# Mutating a minibinder against a group 1 glycosyl transferase

Target, a group 1 family glycosyl transferase from Pseudomonadota: MRRVLMIGPGTNGGIAAVVDACLEPEFVSHWRIERLCSYEGPALPTQLRVMAAAGIRLLTRLLARRLAIVHAHSASRGSFWRKSVLCALADLFGVPYVFHVHSGEFGVFYGSECGPAAKWWIRRTLRRAACVIALTEAWSKVLLAIEPRASVRVIGNPVRVPDALPTEGGSGRPQVLFLGRLREKKGVFDLVRAIPLVLKRVPDAVFTLAGVGETEAVRRLALELGVSDAVRLPGWIGGGDKDAELSAARVLVLPSYFEGLPVCILEAMAAGVPVVATPVGGIPELLGEGECGLLVPPGDVQALAESLVVALEDTGLRRRLRESAFHRAVNYHAIRGVLRQLDAVYRSVTAAGRADAASR

Starting minibinder, 86 residues: MSKFRKYSYSFSREEMGIKREYQVFFFLFDNGDLIIFKFVNEYDPDGNLKPKVKVKFISENGKEKTFESENEEDIEKARELVKKLS

Computed backbone of the complex, before any changes:
């Protein structure tokens, strides 16, 4: 049986996490999935080297006739250009491709940042795809508005979901958990500025800011605001340590200015941790367009503080948010269901490919 | 009437010349009932407005009822209900 080649970035991030989750052993074995890295960092020499290597590796597999499907995981802008070129190469060799869109900004990219030739290429990329995967219904509508002839399926990002809503953790101090890079665009400084306001209402609250980045700047701001005793900075956490922090958290906060589709929100939803976040990128769609979490405007420190206090103290609302988000995670994001949908796409794509080949 | 807490926020998106403005209101009652009002104003590329409202009621035992409408009268009634609850 010929292989499925999955094309994505080689670095940590939301797309890499989705690709990793799709690598369940039975699914990988059944489709003989091979990974191809198309991006490892922003430096131009690295980009050129990695893209050249990816092109060579793809070409060798195409010439050897080893591929049944090319599955490209794409965002907007540079990610799109890299993946669309690789997909066009697969298309030239008669190998169907699945174009998997991970960016909620794709419509802005197309409409505001592209000229006629670029727009034509985008439309062609979508039209020639055997299947285009959108992460949400709203994104599907955008893609169909760009190219009505595209074949679009909605498949949400996967997350591991327990059999039942986890019991609410933490009989101890109320914990607010932030998972992400400690950078301004993630809103971590807005969060630190909110801490004094939260502590006036919830004096025993603890803020765990897990990640790397501008750690010293965060520490200095906490000191300046007199809230150092309430702030924990454990650095990057993953695996079992992340699971433990999620199970202990009373609320997860992600007050970002920019996001794709943040995996930490999915992980909180699956862990039964209510979410306070900003309505940017894919966050509104993750949270049921505002029905499964509390959304605050980016940069609004006062609204952020108020929503955190509510999530920390309002047991009734917290229970409802936990339930709604967990059910959404089960219905749209459970790994087994996501992989079943992806398997159905792959089966459909390979069946159509055989029909086309037979008719030659 | 029953005591409740109100939580609300707004956001907007613009894609392919279509702008959508969202207003979401949560009303959580002391008995555990939750009412969610979601108002969406969609503007097409020509600037024509297509307003919509979605109201979701979730009882304390988890039963859900949903009402959606693009009818201006229904939308006005929903906005009046939000004002009375505010």
């Amino acid at each position: 049986m010929r292989r499925v080649l999955m094309i994505g970035p080689g670095t940590n991030g939301g797309i890499a996490a989705v690709v990793d989750a799709c690598l369940e052993p039975e699914f990988v074995s059944h489709w003989r999935i091979e990974r191809l890295c198309s991006y490892e960092g922003p430096a131009l020499p690295t980009q050129l080297r990695v893209m050249a290597a990816a092109g060579i590796r793809l070409l060798t597999r195409l010439l050897a006739r080893r591929l049944a499907i090319v599955h490209a995981h794409s965002a907007s802008r540079g990610s799109f250009w890299r993946k669309s070129v690789l997909c066009a190469l697969a298309d030239l060799f008669g190998v169907p491709y699945v174009f998997h869109v991970h960016s909620g900004e794709f419509g802005v990219f197309y409409g505001s940042e592209c000229g006629p030739a670029a727009k034509w290429w985008i439309r062609r990329t979508l039209r020639r795809a055997a299947c285009v995967i959108a992460l949400t219904e709203a994104w599907s509508k955008v893609l169909l508005a760009i190219e009505p002839r595209a074949s679009v399926r909605v498949i949400g990002n996967p997350v591991r979901v327990p059999d039942a809503l986890p019991t609410e953790g933490g009989s101890g101090r109320p914990q607010v958990l932030f998972l992400g890079r400690l950078r301004e665009k993630k809103g971590v400084f807005d969060l630190v500025r909110a801490i004094p306001l939260v502590l006036k209402r919830v004096p025993d609250a603890v803020f765990t800011l897990a990640g790397v980045g501008e750690t010293e700047a965060v520490r200095r701001l906490a000191l300046e605001l007199g809230v150092s005793d309430a702030v924990r900075l454990p650095g990057w956490i993953g695996g079992g340590d992340k699971d433990a922090e999620l199970s202990a958290a009373r609320v997860l906060v992600l007050p970002s200015y920019f996001e794709g589709l943040p995996v930490c929100i999915l992980e909180a939803m699956a862990a039964g941790v209510p979410v306070v976040a900003t309505p940017v990128g894919g966050i509104p769609e993750l949270l049921g367009e505002g029905e499964c979490g509390l959304l605050v405007p980016p940069g609004d420190v006062q609204a952020l503080a108020e929503s955190l206090v509510v999530a920390l103290e309002d047991t009734g609302l917290r229970r409802r948010l936990r339930e709604s988000a967990f059910h959404r995670a089960v219905n749209y994001h459970a790994i087994r269901g996501v992989l079943r949908q992806l398997d159905a796409v792959y089966r459909s794509v390979t069946a159509a490919g055989r029909a086309d080949a037979a008719s030659r | 009437m029953s005591k409740f807490r109100k939580y609300s926020y707004s956001f907007s998106r613009e894609e392919m010349g279509i702008k959508r403005e969202y207003q979401v209101f949560f009303f959580l009652f002391d008995n555990g009932d939750l009412i969610i009002f979601k108002f969406v104003n969609e503007y097409d590329p020509d600037g024509n407005l297509k307003p919509k409202v979605k109201v979701k009621f979730i009882s304390e035992n988890g039963k859900e009822k949903t009402f959606e409408s693009e009818n201006e009268e229904d939308i006005e009634k929903a906005r009046e209900l939000v004002k009375k609850l505010s």

The site combines a target strand carrying L294 and L295, loops carrying P279 and the acidic E289 and E291, and a largely helical stretch from S307 to L321. The binder meets it with four strands. Below, residues numbered above 86 belong to the target, and the others to the binder. All structures are computed, and every effect on binding is an estimate that no experiment has tested.

## The aromatic center of strands 1 and 2

Round 1 makes F26L on strand 2, where the phenylalanine rests against target E291 and L321. The mutation is predicted to weaken binding. Leucine only grazes G290, suggesting that it cannot fill the space the ring occupies. Elsewhere, binder R13 gains a hydrogen bond to the G281 backbone, and E60 loses its backbone hydrogen bond to R320. F26 stays.

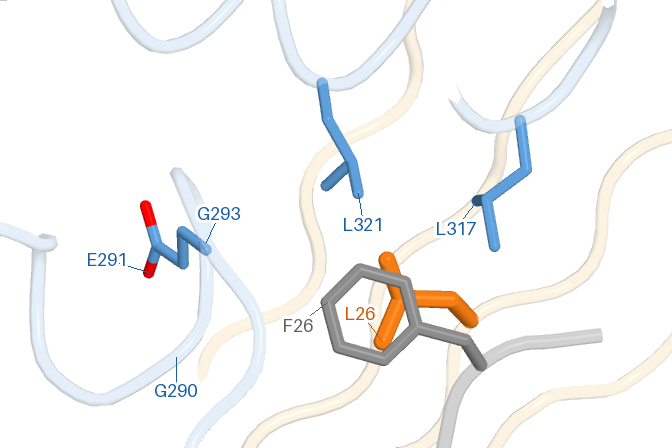
F26L near target G290, E291, L317 and L321, with the old side chain gray, the new one orange and target residues blue. Dashes in these pictures mark polar contacts in a single prediction; the text counts only contacts that most of the models share.

Round 2 makes Y9W on strand 1. The tyrosine lies against target G290, L294 and L295 and hydrogen-bonds to the G290 backbone. The computed result is an improvement on the best design so far, and W9 is carried forward. Tryptophan contacts just L294, so the contacts alone do not explain the gain, though its broader ring may cover this nonpolar patch better. R13 and E60 change as in round 1, making them unlikely causes.

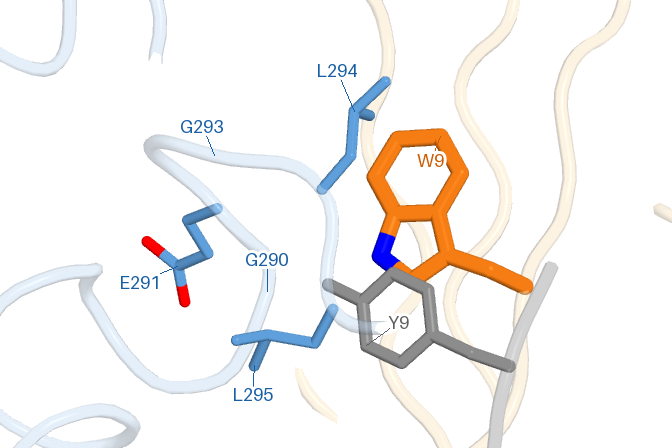
Y9W beside target G290, L294 and L295.

Round 3 makes F26E, replacing a ring that now touches target E291, L317 and L321. In predicted binding, this is a large step backward. The complex cannot be modeled with confidence, so there are no new contacts to read. A carboxylate is probably ill suited to sitting beside two leucines and another glutamate.

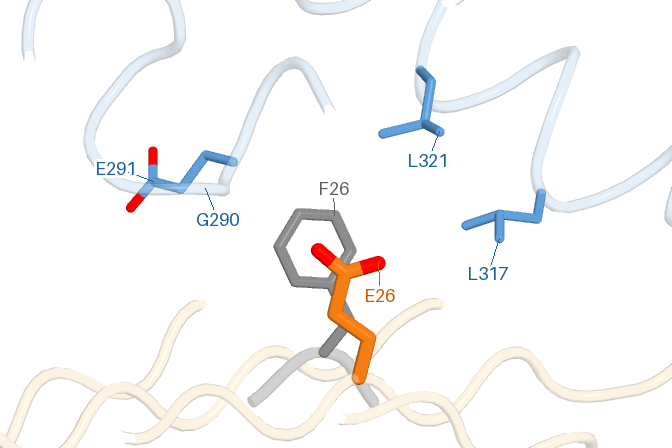
F26E with target E291, L317 and L321.

Round 4 makes F11I on strand 1, where the ring meets target P279, E289 and L295. Grafting it onto the best design so far greatly loosens the modeled grip. Isoleucine keeps P279 and L295 but not E289, while binder R13 loses its packing with P284 and K38 its packing with E291. The shorter, branched side chain may be unable to span these loops.

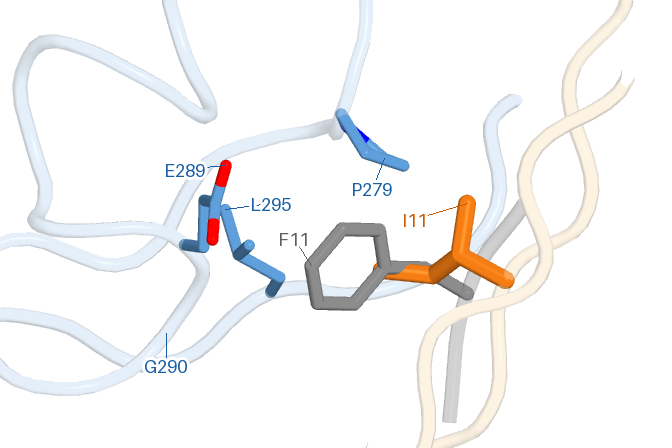
F11I among target P279, E289 and L295.

Round 5 makes F11Y, adding a hydroxyl to that same ring between P279, E289 and L295. The predicted verdict is worse binding, and F11 stays. Tyrosine touches P279 and P284, giving up E289 and L295. Accommodating the hydroxyl may draw the ring away from the target strand.

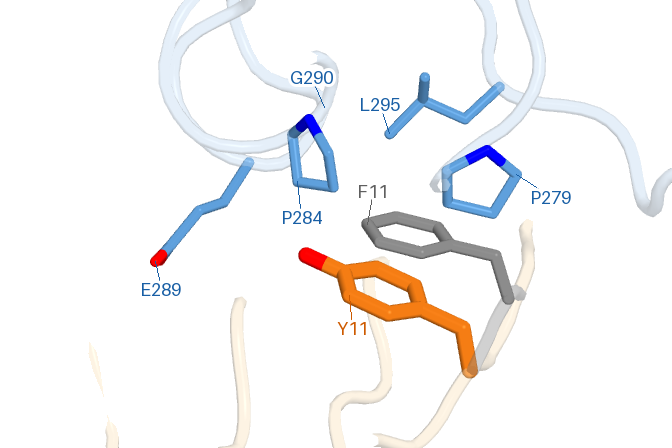
F11Y with target P279, P284, E289 and L295.

## The sheet facing L317 and R320

Round 6 makes I58L on strand 4, where isoleucine only brushes target R320. The mutation is computed to be favorable for binding and is kept. L58 hydrogen-bonds to R320 through its backbone, and binder E60 gains a salt bridge with R319. Since neither contact uses the leucine side chain, the likely benefit is a shift in how this strand sits against the helix.

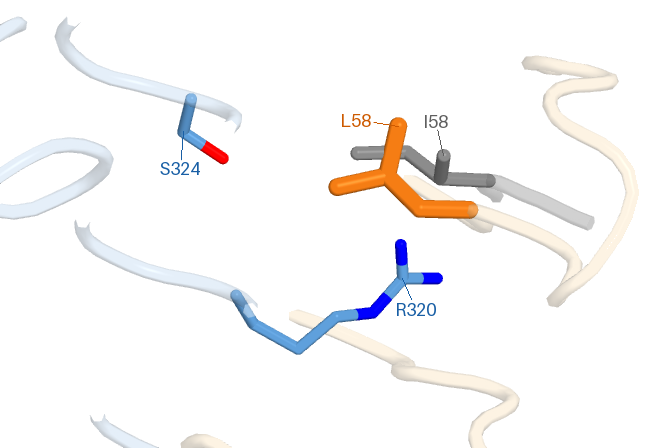
I58L near target R320 and S324.

Round 7 makes F26I at the ring seated against target E291, L317 and L321. It is predicted to weaken binding sharply, and no reliable binding arrangement emerges. With leucine and glutamate also falling short, the position appears to need the size and flat shape of phenylalanine as well as its nonpolar character.

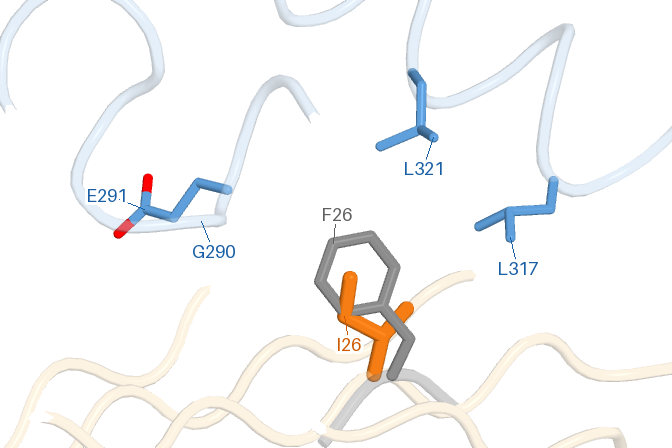
F26I beside target E291, L317 and L321.

Round 8 makes L28V on strand 2, where leucine lies against target G316 and L317. The prediction improves on the best design so far, so V28 joins W9 and L58. Valine keeps both partners. Binder R5 now also packs with D314, while K38 loses a salt bridge to E289. Glycine leaves the helix backbone exposed, and a shorter side chain may let the sheet settle against it more comfortably.

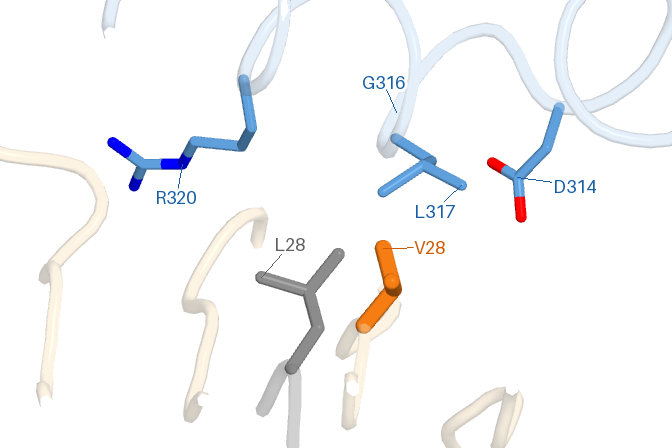
L28V facing target D314, G316, L317 and R320.

## The L294 strand and the surface around D314

Round 9 makes W9I. In the best design so far, the tryptophan touches target L294 and V310 and hydrogen-bonds to S307. In modeled binding, the mutation is a step backward. Isoleucine contacts L294 and L295, and new contacts appear from binder E15 to V142, M16 to G107 and F26 to L294. These apparently do not make up for the indole's reach to the helix.

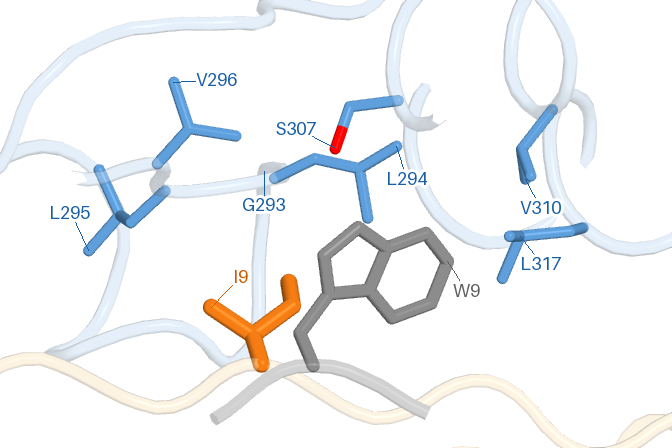
W9I with target L294, L295, S307 and V310.

Round 10 makes V28M, lengthening the side chain that meets target G316 and L317. Adding it to the best design so far loosens the predicted grip considerably. Methionine keeps both contacts and reaches R320. Binder W9 picks up G290 and L295 and F11 picks up P284, but the W9 hydrogen bond to S307 and the K38 packing with E289 disappear. Extra length here may displace the sheet, consistent with valine outperforming leucine.

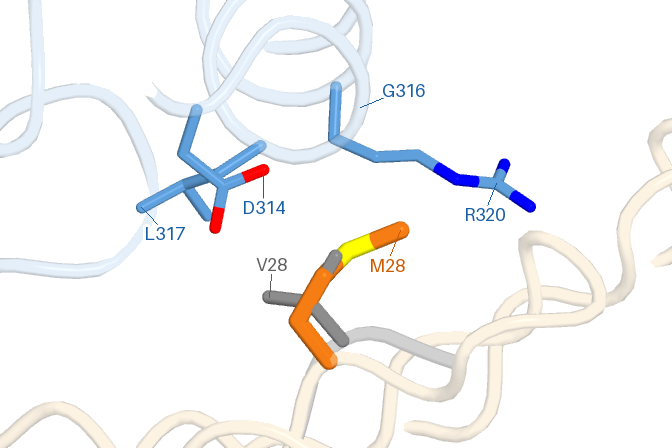
V28M next to target G316, L317 and R320.

Round 11 makes R5K on strand 1, where arginine both lies against target D314 and forms a salt bridge with it. The computed verdict is that binding worsens. Lysine retains the salt bridge but loses the packing, which suggests that the broad guanidinium group contributes more than charge.

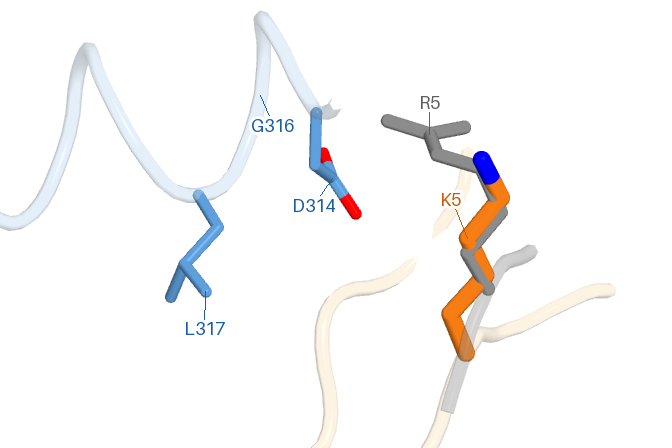
R5K near target D314, G316 and L317.

Round 12 makes R5N, replacing the same partner of D314 with a short, neutral side chain. This is predicted to be strongly unfavorable for binding, and R5 stays. Asparagine scarcely reaches D314 and forms no salt bridge. Losing both charge and reach plausibly explains why it costs more than lysine.

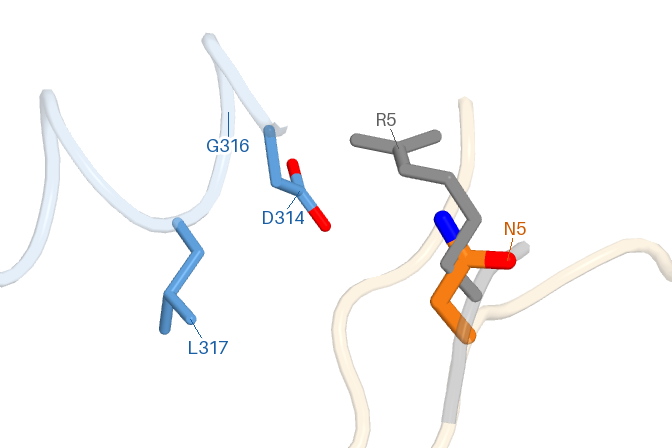
R5N near target D314, G316 and L317.

Round 13 makes W9S, removing the indole that contacts target L294, V310 and S307. The mutation is expected to weaken binding. Serine makes only a glancing contact with L295, although binder F26 gains L294. It seems too short either to cover the nonpolar patch or to bring its hydroxyl to S307.

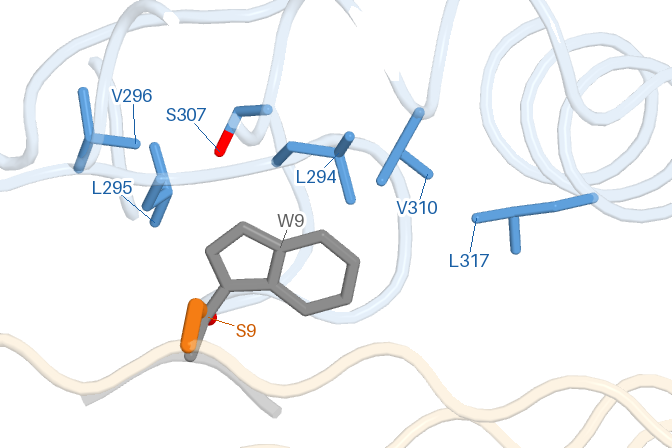
W9S with target L294, L295, S307 and V310.

Round 14 makes Y7W on strand 1. The tyrosine nestles against target V310, D314 and L317 and hydrogen-bonds to D314. Placed in the best design so far, the mutation greatly loosens the modeled grip. Tryptophan keeps those neighbors but not the hydrogen bond. Binder W9 also loses its bond to S307, and K38 and K54 lose their packing with E291, while W9 and F26 gain G290 and F11 gains E289. The bulkier ring probably both removes a polar anchor and shifts the sheet.

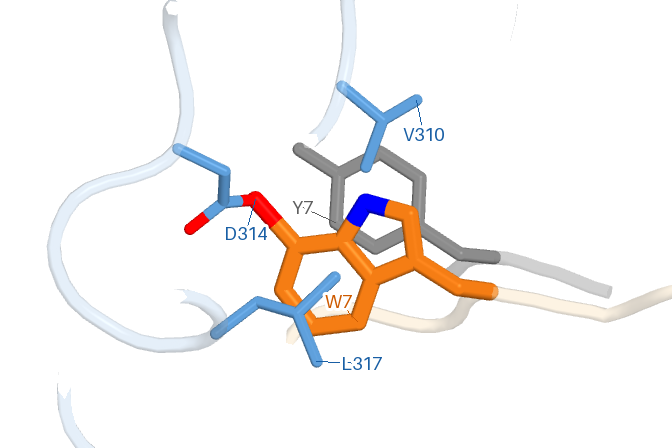
Y7W against target V310, D314 and L317.

## Strands 3 and 1 along the target helices

Round 15 makes G32D on strand 3, where the glycine backbone hydrogen-bonds to target R320. The verdict on predicted binding is a decline. Aspartate keeps that bond and adds packing and a salt bridge with R319, but binder L58 loses its backbone bond to R320. The new charge pair may not repay that loss, or the backbone here may prefer glycine's flexibility.

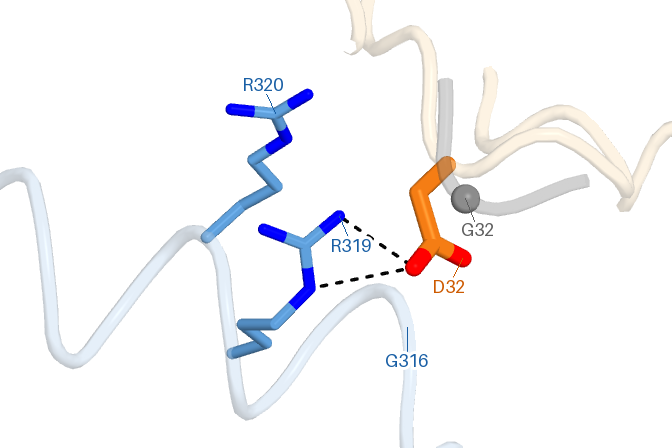
G32D beside target G316, R319 and R320.

Round 16 makes W9M, putting a flexible chain in place of the ring that meets target L294, V310 and S307. It is computed to be unfavorable for binding. Methionine contacts L294 and L295, and binder F11 gains E289. Like isoleucine, methionine covers the strand but misses V310 and S307, which likely accounts for the loss.

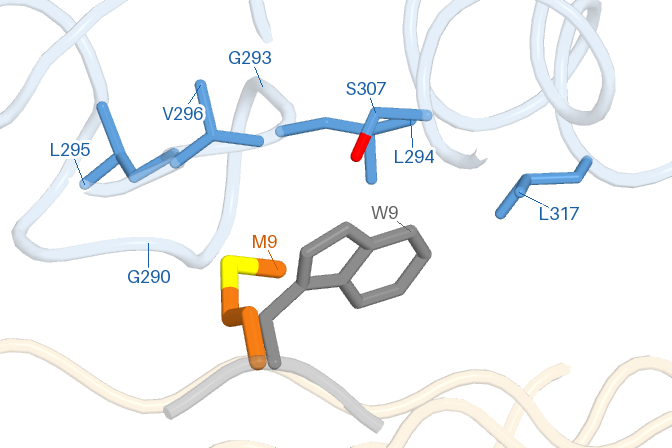
W9M with target L294, L295, V296 and S307.

## The whole interface

The best design overall carries Y9W/L28V/I58L. Its predicted binding is far better than that of the starting design, and its interface is modeled with confidence.

Final sequence: MSKFRKYSWSFSREEMGIKREYQVFFFVFDNGDLIIFKFVNEYDPDGNLKPKVKVKFLSENGKEKTFESENEEDIEKARELVKKLS

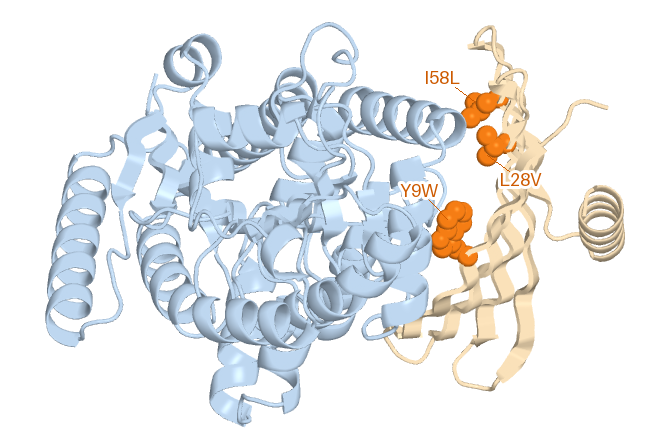
The whole final complex, with the target pale blue, the binder pale orange and the side chains of Y9W/L28V/I58L as orange spheres.

The predictions favor a sheet with an aromatic center, each ring matched to its place. Phenylalanine suits position 26, against target E291, L317 and L321, and position 11, against P279 and L295. Tryptophan at 9 spans L294, V310 and S307, and tyrosine at 7 combines nonpolar contact with a hydrogen bond to D314. Nearby, they favor arginine at 5 for D314 and a compact valine at 28 over G316.

Around this center, binder G32, L58 and S59 hold R320 through backbone hydrogen bonds, with glycine preferred to aspartate at 32 and leucine to isoleucine at 58. Binder K38, K54 and K56 pair with E291, and E60 with R319, though no round mutates these charges.

The predictions argue against aliphatic or acidic replacements for the central rings, a hydroxyl at 11, extra bulk at 7 or 28, and a shorter side chain at 5. They favor preserving the fit across the whole sheet over adding a local contact that disturbs it.